Editing a minibinder against PilZ

The target is the pilus assembly protein PilZ from Desulfuromonadia, possibly a single domain of it.

Target sequence: MEIMEQRRFRRVSFVTESFIAAGNQRLKATLEDLSLRGALLTLAEEPPFAPGDSCSVSIALANSNIVLEFEAEVAHLRGMQVGVKIVRIDLDSMTHLRSIIEFNSAEPDEVRKELSFL

The starting binder, with 63 residues in three helices: GILRRLRDNLRETVMRGQPGLARFQLNNFLRNMEREGFSEEEIRKARDLLFRAIEEAREERAQ

Modelled complex:
């Protein structure tokens, strides 16, 4: 494996379990990406959703008892992948989300520069 | 800079009573540094700055 340069840290290495639920179905999913606007999830089977459907998402953070939860709308489907946009999120979950993004969006060159002054 | 913002975030997380989450975020950040090819010395500098913030906050909260 060779990595020449990375602009951003990966956002999802901290996640153990994710679920997406709509109607009477709750499905385990793999979180592929996360942002302040939404999430990209992969299911084990073709998603039983359509764009515009309301859903809820829960994301368990590794090595903690913290669960990130939000209401969302299905935005895009491709094969086993579901893209959702956040519609409603409570303060505790938003606080966790912002921290996750901050800790995983650092640019390596900026980090190296700052370390050089320590 | 970005490390100082992360330091302040970890301190605040501990002061809210979530030191486990703070340690999780620190460890995750250090693993990201490893994946990006930072040297052992660079990782030690970051760990010293960020872990000290956690420990100082825990001591303050215990008072």
């Amino acid at each position: 494996m060779e990595i020449m340069e990375q602009r951003r840290f990966r956002r999802v290495s901290f996640v153990t379990e994710s679920f997406i639920a709509a109607g009477n179905q709750r499905l385990k999913a793999t979180l592929e990406d996360l942002s302040l606007r939404g999430a990209l999830l992969t299911l084990a089977e073709e998603p039983p959703f359509a764009p515009g459907d309301s859903c809820s998402v829960s994301i368990a953070l590794a090595n903690s008892n913290i669960v990130l939860e939000f209401e969302a709308e299905v935005a895009h489907l491709r094969g086993m992948q579901v893209g959702v946009k956040i519609v409603r999120i409570d303060l505790d979950s938003m606080t966790h989300l912002r921290s996750i993004i901050e800790f995983n969006s650092a640019e390596p060159d900026e980090v190296r520069k700052e370390l050089s002054f320590l | 800079g970005i490390l100082r913002r992360l330091r302040d975030n970890l301190r605040e997380t501990v002061m809210r009573g979530q030191p486990g989450l703070a340690r999780f975020q620190l460890n995750n950040f250090l693993r990201n540094m490893e994946r990006e090819g930072f040297s052992e010395e660079e990782i030690r500098k970051a760990r010293d700055l960020l872990f000290r913030a956690i420990e100082e906050a825990r001591e303050e909260r215990a008072q």

The site on PilZ combines loops around Phe9, Phe14 and Ile66, the strand residue Leu61, and a largely helical stretch from His96 to Leu115. All structures and binding outcomes here are computed, not measured. Each round edits the incumbent, the best binder so far, and is compared with it.

Round 1. Binder Phe24 rests on target Phe14, Leu61 and Ala62, while binder Asn28 hydrogen-bonds to target Ser13 and Asn104. Is the Phe24→Val/Asn28→Arg variant predicted to bind more strongly?

Prediction: No, it appears comparable, and the starting design stays. Valine trades target Leu61 for Asn63, and arginine bonds to the backbone of target Ser13.

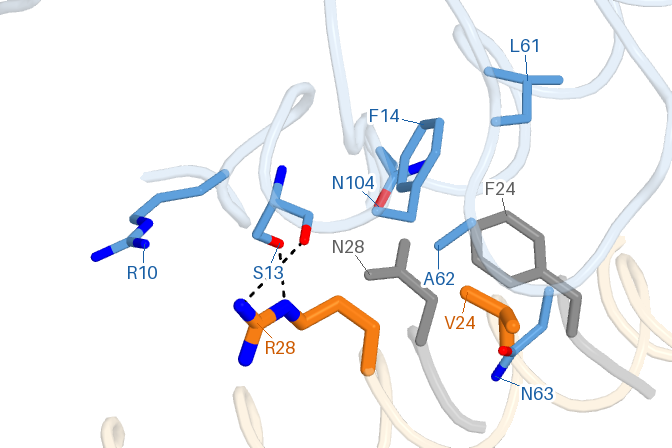
Phe24→Val/Asn28→Arg is shown by target Ser13 and Phe14, with old side chains gray, new ones orange and target residues blue. Here and below, any dashes link polar atoms that lie close in one sampled model; a bond that most other predictions lack is treated as absent in the text.

Round 2. Binder Gln18 grazes target His96, and binder Leu21 lies against target Ile66 and His96. Does Gln18→Glu/Leu21→Phe help, hurt or make no difference?

Prediction: It helps greatly, and both edits carry forward. Glutamate hydrogen-bonds to His96, while phenylalanine adds target Leu61, Ser99 and Ile100. The ring plausibly fills this hydrophobic patch better, though the edits are not separated here.

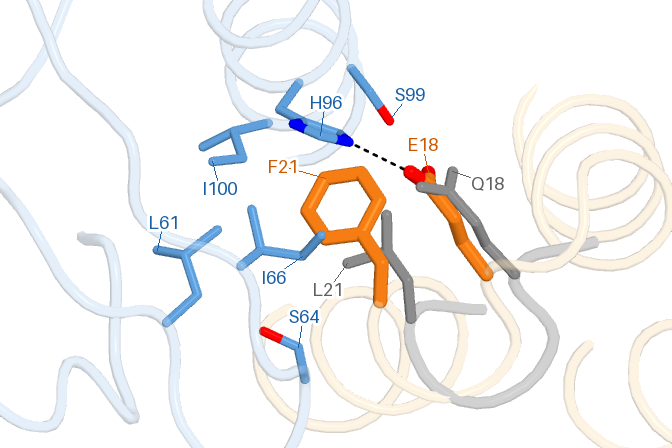
Gln18→Glu/Leu21→Phe appears with target Leu61, His96 and Ile100.

Round 3. Binder Ile2 touches target Glu110 and Glu114, and binder Asn9 meets target Ser99, Glu102 and Phe103. The binder's Thr13 has no steady partner, and its Phe21 fills the patch. Does Ile2→Phe/Asn9→Phe/Thr13→Leu/Phe21→Leu lose affinity?

Prediction: Yes, affinity is lost. Position 9 gives up its hydrogen bonds and position 21 keeps only target Ile66; either could contribute.

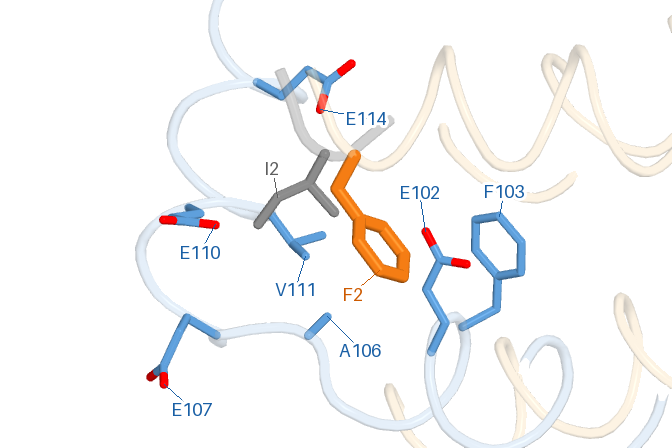
Ile2→Phe is drawn with target Phe103, Ala106 and Glu114.

Round 4. Binder Arg4 skims target Glu114, binder Leu6 and Phe29 share target Phe103, and binder Glu36 forms a salt bridge with target Arg7. Is binding tighter, looser or the same with Arg4→Asn/Leu6→Trp/Phe29→Arg/Glu36→Trp?

Prediction: About the same, so the incumbent stays. New hydrogen bonds from positions 6 and 29 to the Phe103 backbone may offset the lost salt bridge.

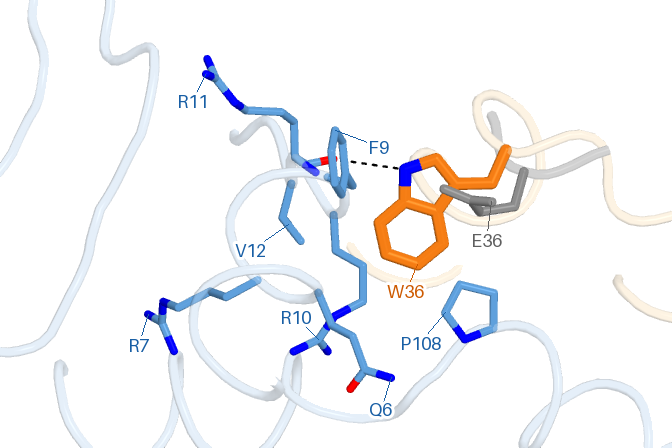
Glu36→Trp sits near target Arg7, Arg10 and Pro108.

Round 5. Binder Glu55, in the third helix, has no lasting target contact. How does binding shift, if at all, with Glu55→Arg?

Prediction: It doesn't shift appreciably, and the edit is not kept. Arginine also finds no partner, probably explaining why the charge reversal matters little.

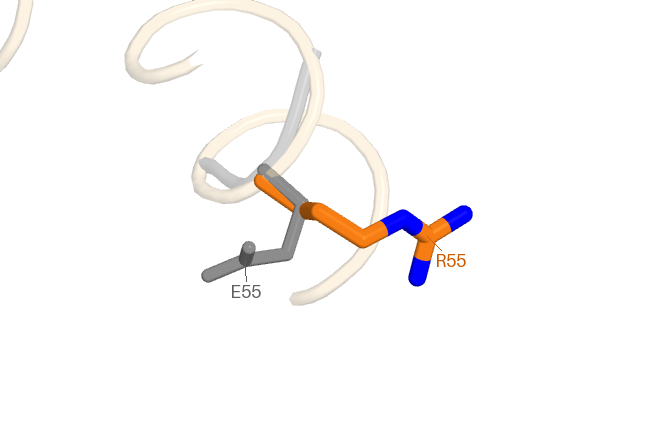
Glu55→Arg is shown with no target residue close enough to draw.

Round 6. Binder Leu26, in the second helix, also lacks a steady target contact. Is Leu26→Ala expected to bind more strongly?

Prediction: Yes, it appears to, and it becomes the incumbent. Alanine makes no steady contact either. Elsewhere, binder Arg4 engages target Glu114 and contacts around target Phe103 reshuffle, but these shifts do not clearly explain the gain.

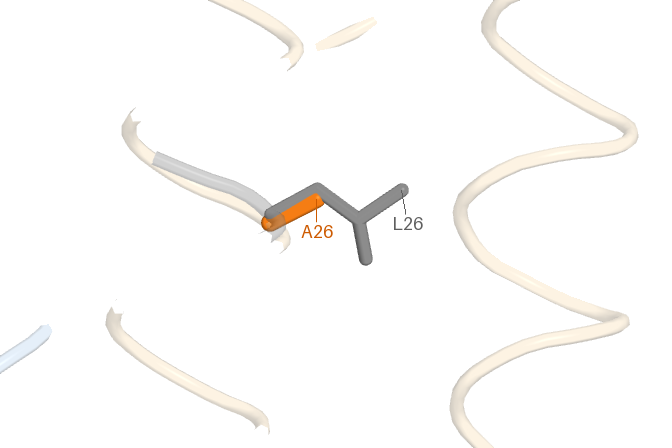
Leu26→Ala appears with no target residue in drawing range.

Round 7. Binder Asn9 now touches only target Phe103, and binder Glu40 has no regular partner. Is Asn9→His/Glu40→Asp helpful, harmful or neutral?

Prediction: Neutral, leaving the incumbent in place. Histidine keeps the Phe103 contact, and aspartate stays off the interface.

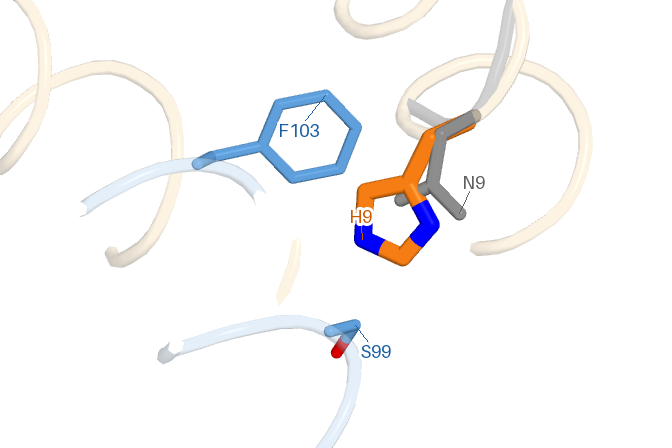
Asn9→His is shown beside target Ser99 and Phe103.

Round 8. Binder Arg5 forms a salt bridge with target Glu102, and binder Phe21 sits among target Leu61, Ile66 and Ile100. Does Arg5→Asn/Phe21→Ser lose affinity?

Prediction: Yes, a great deal. The complex cannot be modelled reliably, so the new contacts are unknown. Removing a charge pair and a large hydrophobic group together is the likely cause.

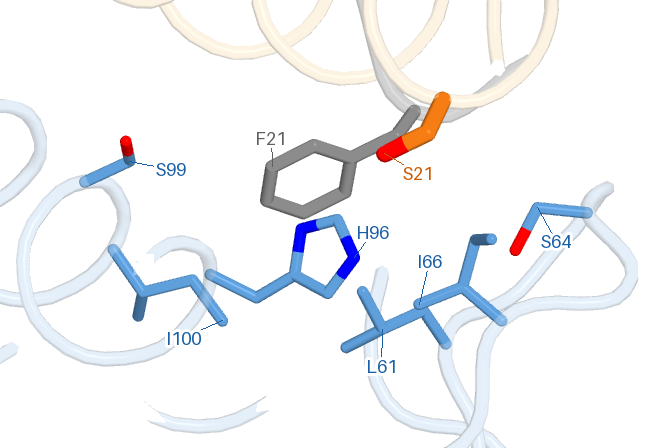
Phe21→Ser is drawn with target Leu61, Ile66 and Ile100.

Round 9. Binder Ile2 touches target Phe103, and binder Asn28 bonds to target Ser13 and Asn104. In a binder loop, Gly37 brushes target Arg112 while its neighbour Phe38 nestles among target Phe9, Pro108, Val111, Arg112 and Leu115. What is the verdict on Ile2→Val/Asn28→Asp/Gly37→Asn/Phe38→Gly: tighter, looser or the same?

Prediction: Much looser. Contacts at positions 2 and 37 are unchanged, but aspartate keeps only Asn104 and glycine scarcely reaches Arg112. The missing ring is one plausible cause.

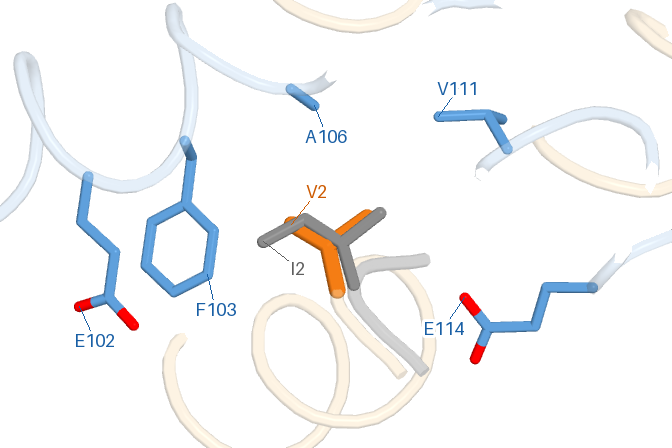
Ile2→Val appears near target Phe103, Ala106 and Glu114.

Round 10. Binder Phe38 bridges target Phe9 and the helix around Val111. How does binding shift, if at all, with Phe38→Asn alone?

Prediction: It shifts sharply downward. Asparagine hydrogen-bonds to the backbone of target Pro108 but loses the ring's other partners. A polar bond apparently cannot replace broad hydrophobic packing here.

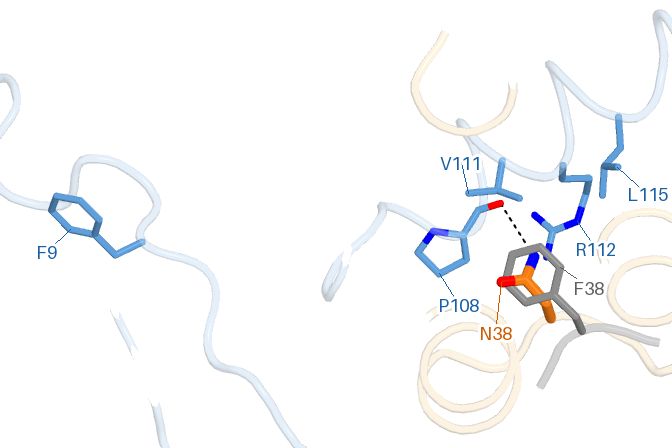
Phe38→Asn is shown among target Phe9, Pro108 and Leu115.

Round 11. Binder Leu3 touches target Glu114 and Leu115, binder Phe21 and Phe24 share target Leu61 and Ile100, and binder Leu49 grazes target Leu118. Is Leu3→Val/Phe21→Asn/Phe24→Tyr/Leu49→Lys predicted to bind more strongly?

Prediction: No, it appears far weaker. Valine and lysine both reach Leu118, but asparagine retains only target Ile66 and tyrosine misses target Val12 and Ile100. Thinner hydrophobic coverage may be responsible.

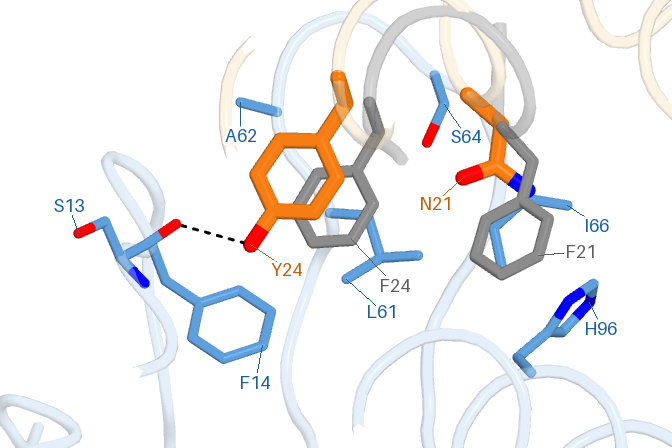
Phe21→Asn/Phe24→Tyr appears with target Phe14, Leu61 and Ile66.

Round 12. Binder Phe21 covers the patch around target Leu61, while binder Asn32 touches target Phe9 and bonds to target Arg11 and Asn104. Does Phe21→Ser/Asn32→Tyr help, hurt or do neither?

Prediction: It hurts badly. Serine holds only a hydrogen bond to target His96, and tyrosine turns to target Ala106. Lost packing and lost polar links may both count.

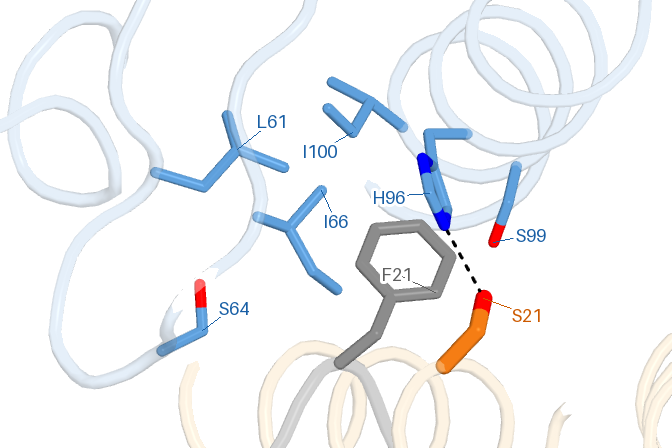
Phe21→Ser is shown near target Leu61 and His96.

Round 13. Binder Leu6, in the first helix, leans on target Phe103. Does Leu6→Tyr lose affinity?

Prediction: Yes, affinity drops, although tyrosine adds bonds to the backbones of target Glu102 and Ala106. Binder Ile2 loses its hold on target Phe103 and Ala106, suggesting that the larger ring displaces a neighbour.

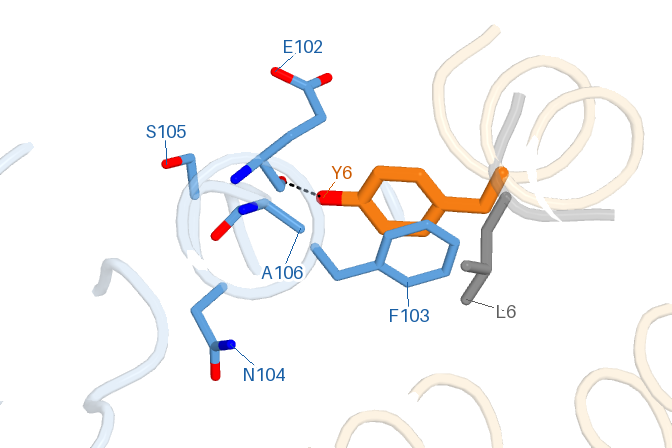
Leu6→Tyr is drawn with target Glu102, Phe103 and Ala106.

Round 14. Binder Gly20 only just reaches target Asn63 and Ser64. Is binding tighter, looser or the same with Gly20→Thr?

Prediction: Looser. Threonine presses against Ser64, while contacts farther along the second helix with target Arg11, Ser13 and Phe14 are lost. The added bulk may nudge that helix out of position.

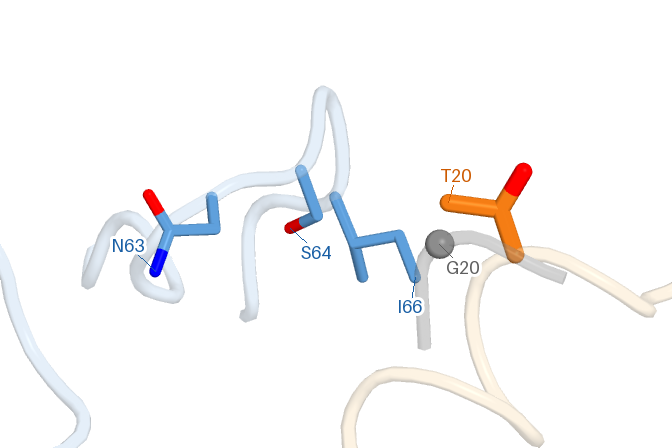
Gly20→Thr sits by target Asn63, Ser64 and Ile66.

Round 15. Binder Lys45 hydrogen-bonds to the backbones of target Leu115 and Leu118. Which way, if any, does Lys45→Tyr shift binding?

Prediction: It hardly shifts, and the incumbent stands. Tyrosine lies against both residues and target Phe117, apparently an even trade of hydrogen bonds for packing.

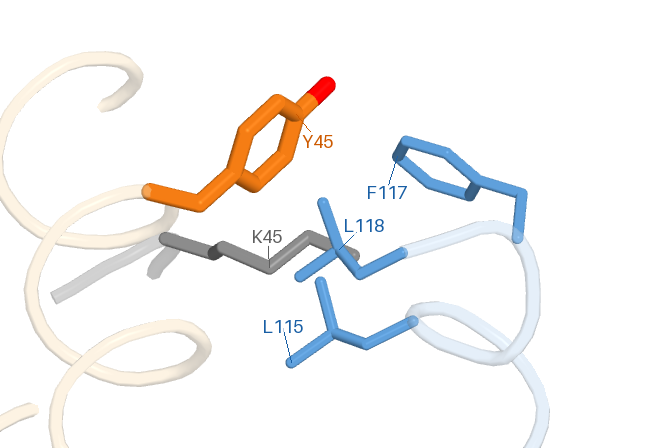
Lys45→Tyr appears with target Leu115, Phe117 and Leu118.

Round 16. Binder Phe21 fills its patch, binder Asn27 and Arg31 touch target Phe14, and binder Asn32 bonds to target Arg11 and Asn104. Is Phe21→Leu/Asn27→Ser/Arg31→Gln/Asn32→Arg expected to bind more strongly?

Prediction: No, it appears much weaker. Leucine keeps only target Ile66, positions 27 and 31 disengage, and the new arginine bonds instead to target Phe103 and Ala106. Losses along the second helix probably add up.

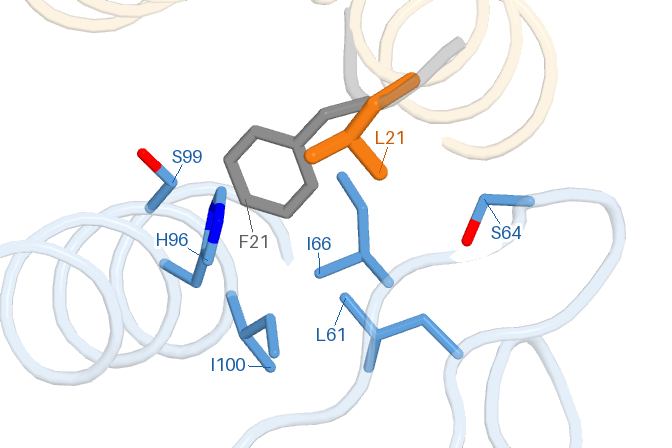
Phe21→Leu is shown with target Leu61, Ile66 and Ile100.

Round 17. Binder Arg4 pairs with target Glu114, and binder Phe21 reaches target His96, Ser99 and Ile100. Binder Asn28 bonds to target Asn104, and binder Glu36 touches target Pro108. Is Arg4→Lys/Phe21→Tyr/Asn28→Asp/Glu36→Leu helpful, harmful or neutral?

Prediction: Very harmful. Tyrosine leaves those helical partners for the loop at target Asn63 and Ser64, perhaps because its hydroxyl fits the patch poorly. The other edited positions lose the Glu114 salt bridge, the Asn104 bond and the Pro108 contact, so no single cause is established.

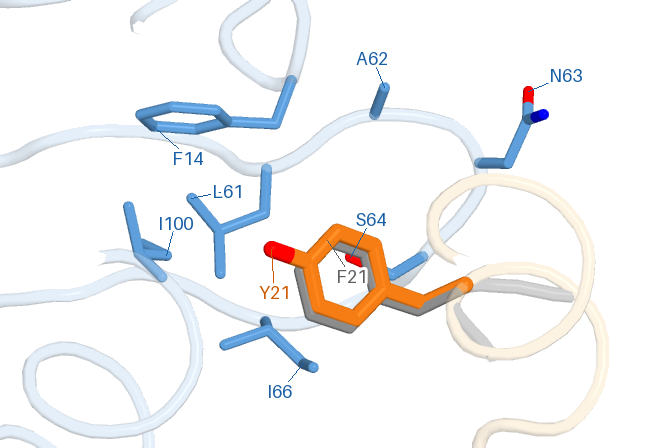
Phe21→Tyr appears near target Leu61, Asn63 and Ile66, with the old binder laid onto the new pose.

Round 18. Binder Glu18 bonds to target His96, binder Asn28 and Arg31 meet target Ser13, and binder Met33 touches target Phe9. Does Glu18→Gln/Asn28→Gln/Arg31→Gln/Met33→Leu lose affinity?

Prediction: Yes, affinity is lost. The His96 bond survives, but the other three positions make only glancing contact, which likely loosens the hold on the target loop around Ser13.

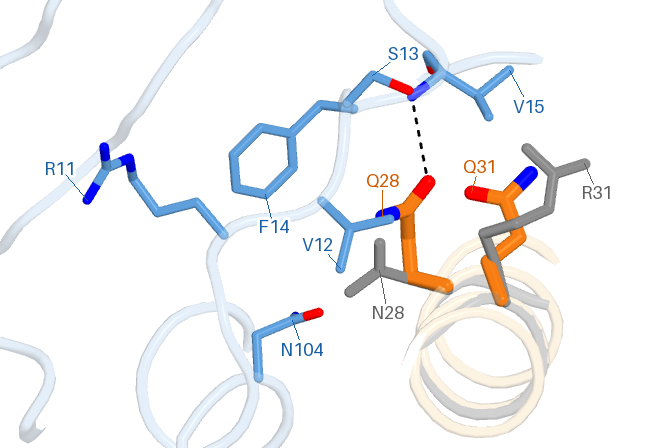
Asn28→Gln/Arg31→Gln is drawn with target Ser13, Val15 and Asn104.

Round 19. Binder Asn9 touches target Phe103, and binder Phe24 covers target Val12, Phe14, Leu61 and Ile100. Binder Gln25 bonds to target Ser99, while binder Glu55 has no partner. What is the verdict on Asn9→His/Phe24→Trp/Gln25→Leu/Glu55→Arg: tighter, looser or the same?

Prediction: Tighter, and all four edits are kept. Tryptophan preserves the old packing and bonds to the Phe14 backbone, leucine rests on target Ser99 and Ile100, and histidine bonds to Ser99. The edits at 9 and 55 appear in earlier neutral rounds, which hints at positions 24 and 25, but neither is isolated.

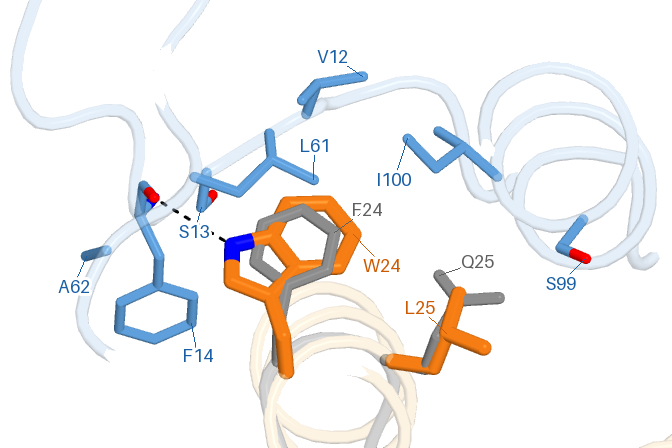
Phe24→Trp/Gln25→Leu is shown with target Phe14, Ser99 and Ile100.

The round 19 design is the best overall, with a confidently modelled interface and far better predicted binding than the start. It carries Asn9→His/Gln18→Glu/Leu21→Phe/Phe24→Trp/Gln25→Leu/Leu26→Ala/Glu55→Arg.

Final sequence: GILRRLRDHLRETVMRGEPGFARWLANNFLRNMEREGFSEEEIRKARDLLFRAIREAREERAQ

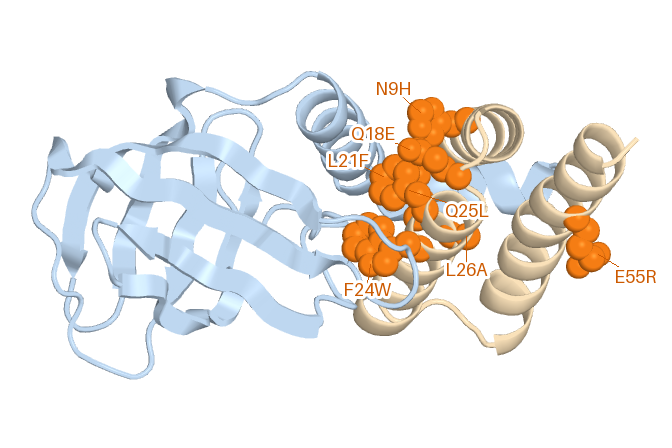
The whole final complex shows the target in pale blue and the binder in pale orange, with side chains that differ from the start as orange spheres.

What does PilZ want from a binder? The predictions favor two phenylalanine anchors: binder Phe21 against target Leu61, Ile66 and Ile100, and binder Phe38 against target Phe9, Val111 and Leu115. Every variant replacing either fares worse, although only Phe38 is replaced alone. The favored design supports them with tryptophan at 24, leucine at 25 and a small alanine at 26. Its short amides, Asn28 and Asn32, bond to target Asn104 and nearby loop backbone, while the start of its first helix bonds to target Glu114.

The predictions argue against small or polar replacements for the anchors, leucine at 21, threonine at 20 and tyrosine at 6. Positions 45 and 55 look more forgiving, and a new hydrogen bond is not expected to help when it costs established hydrophobic packing.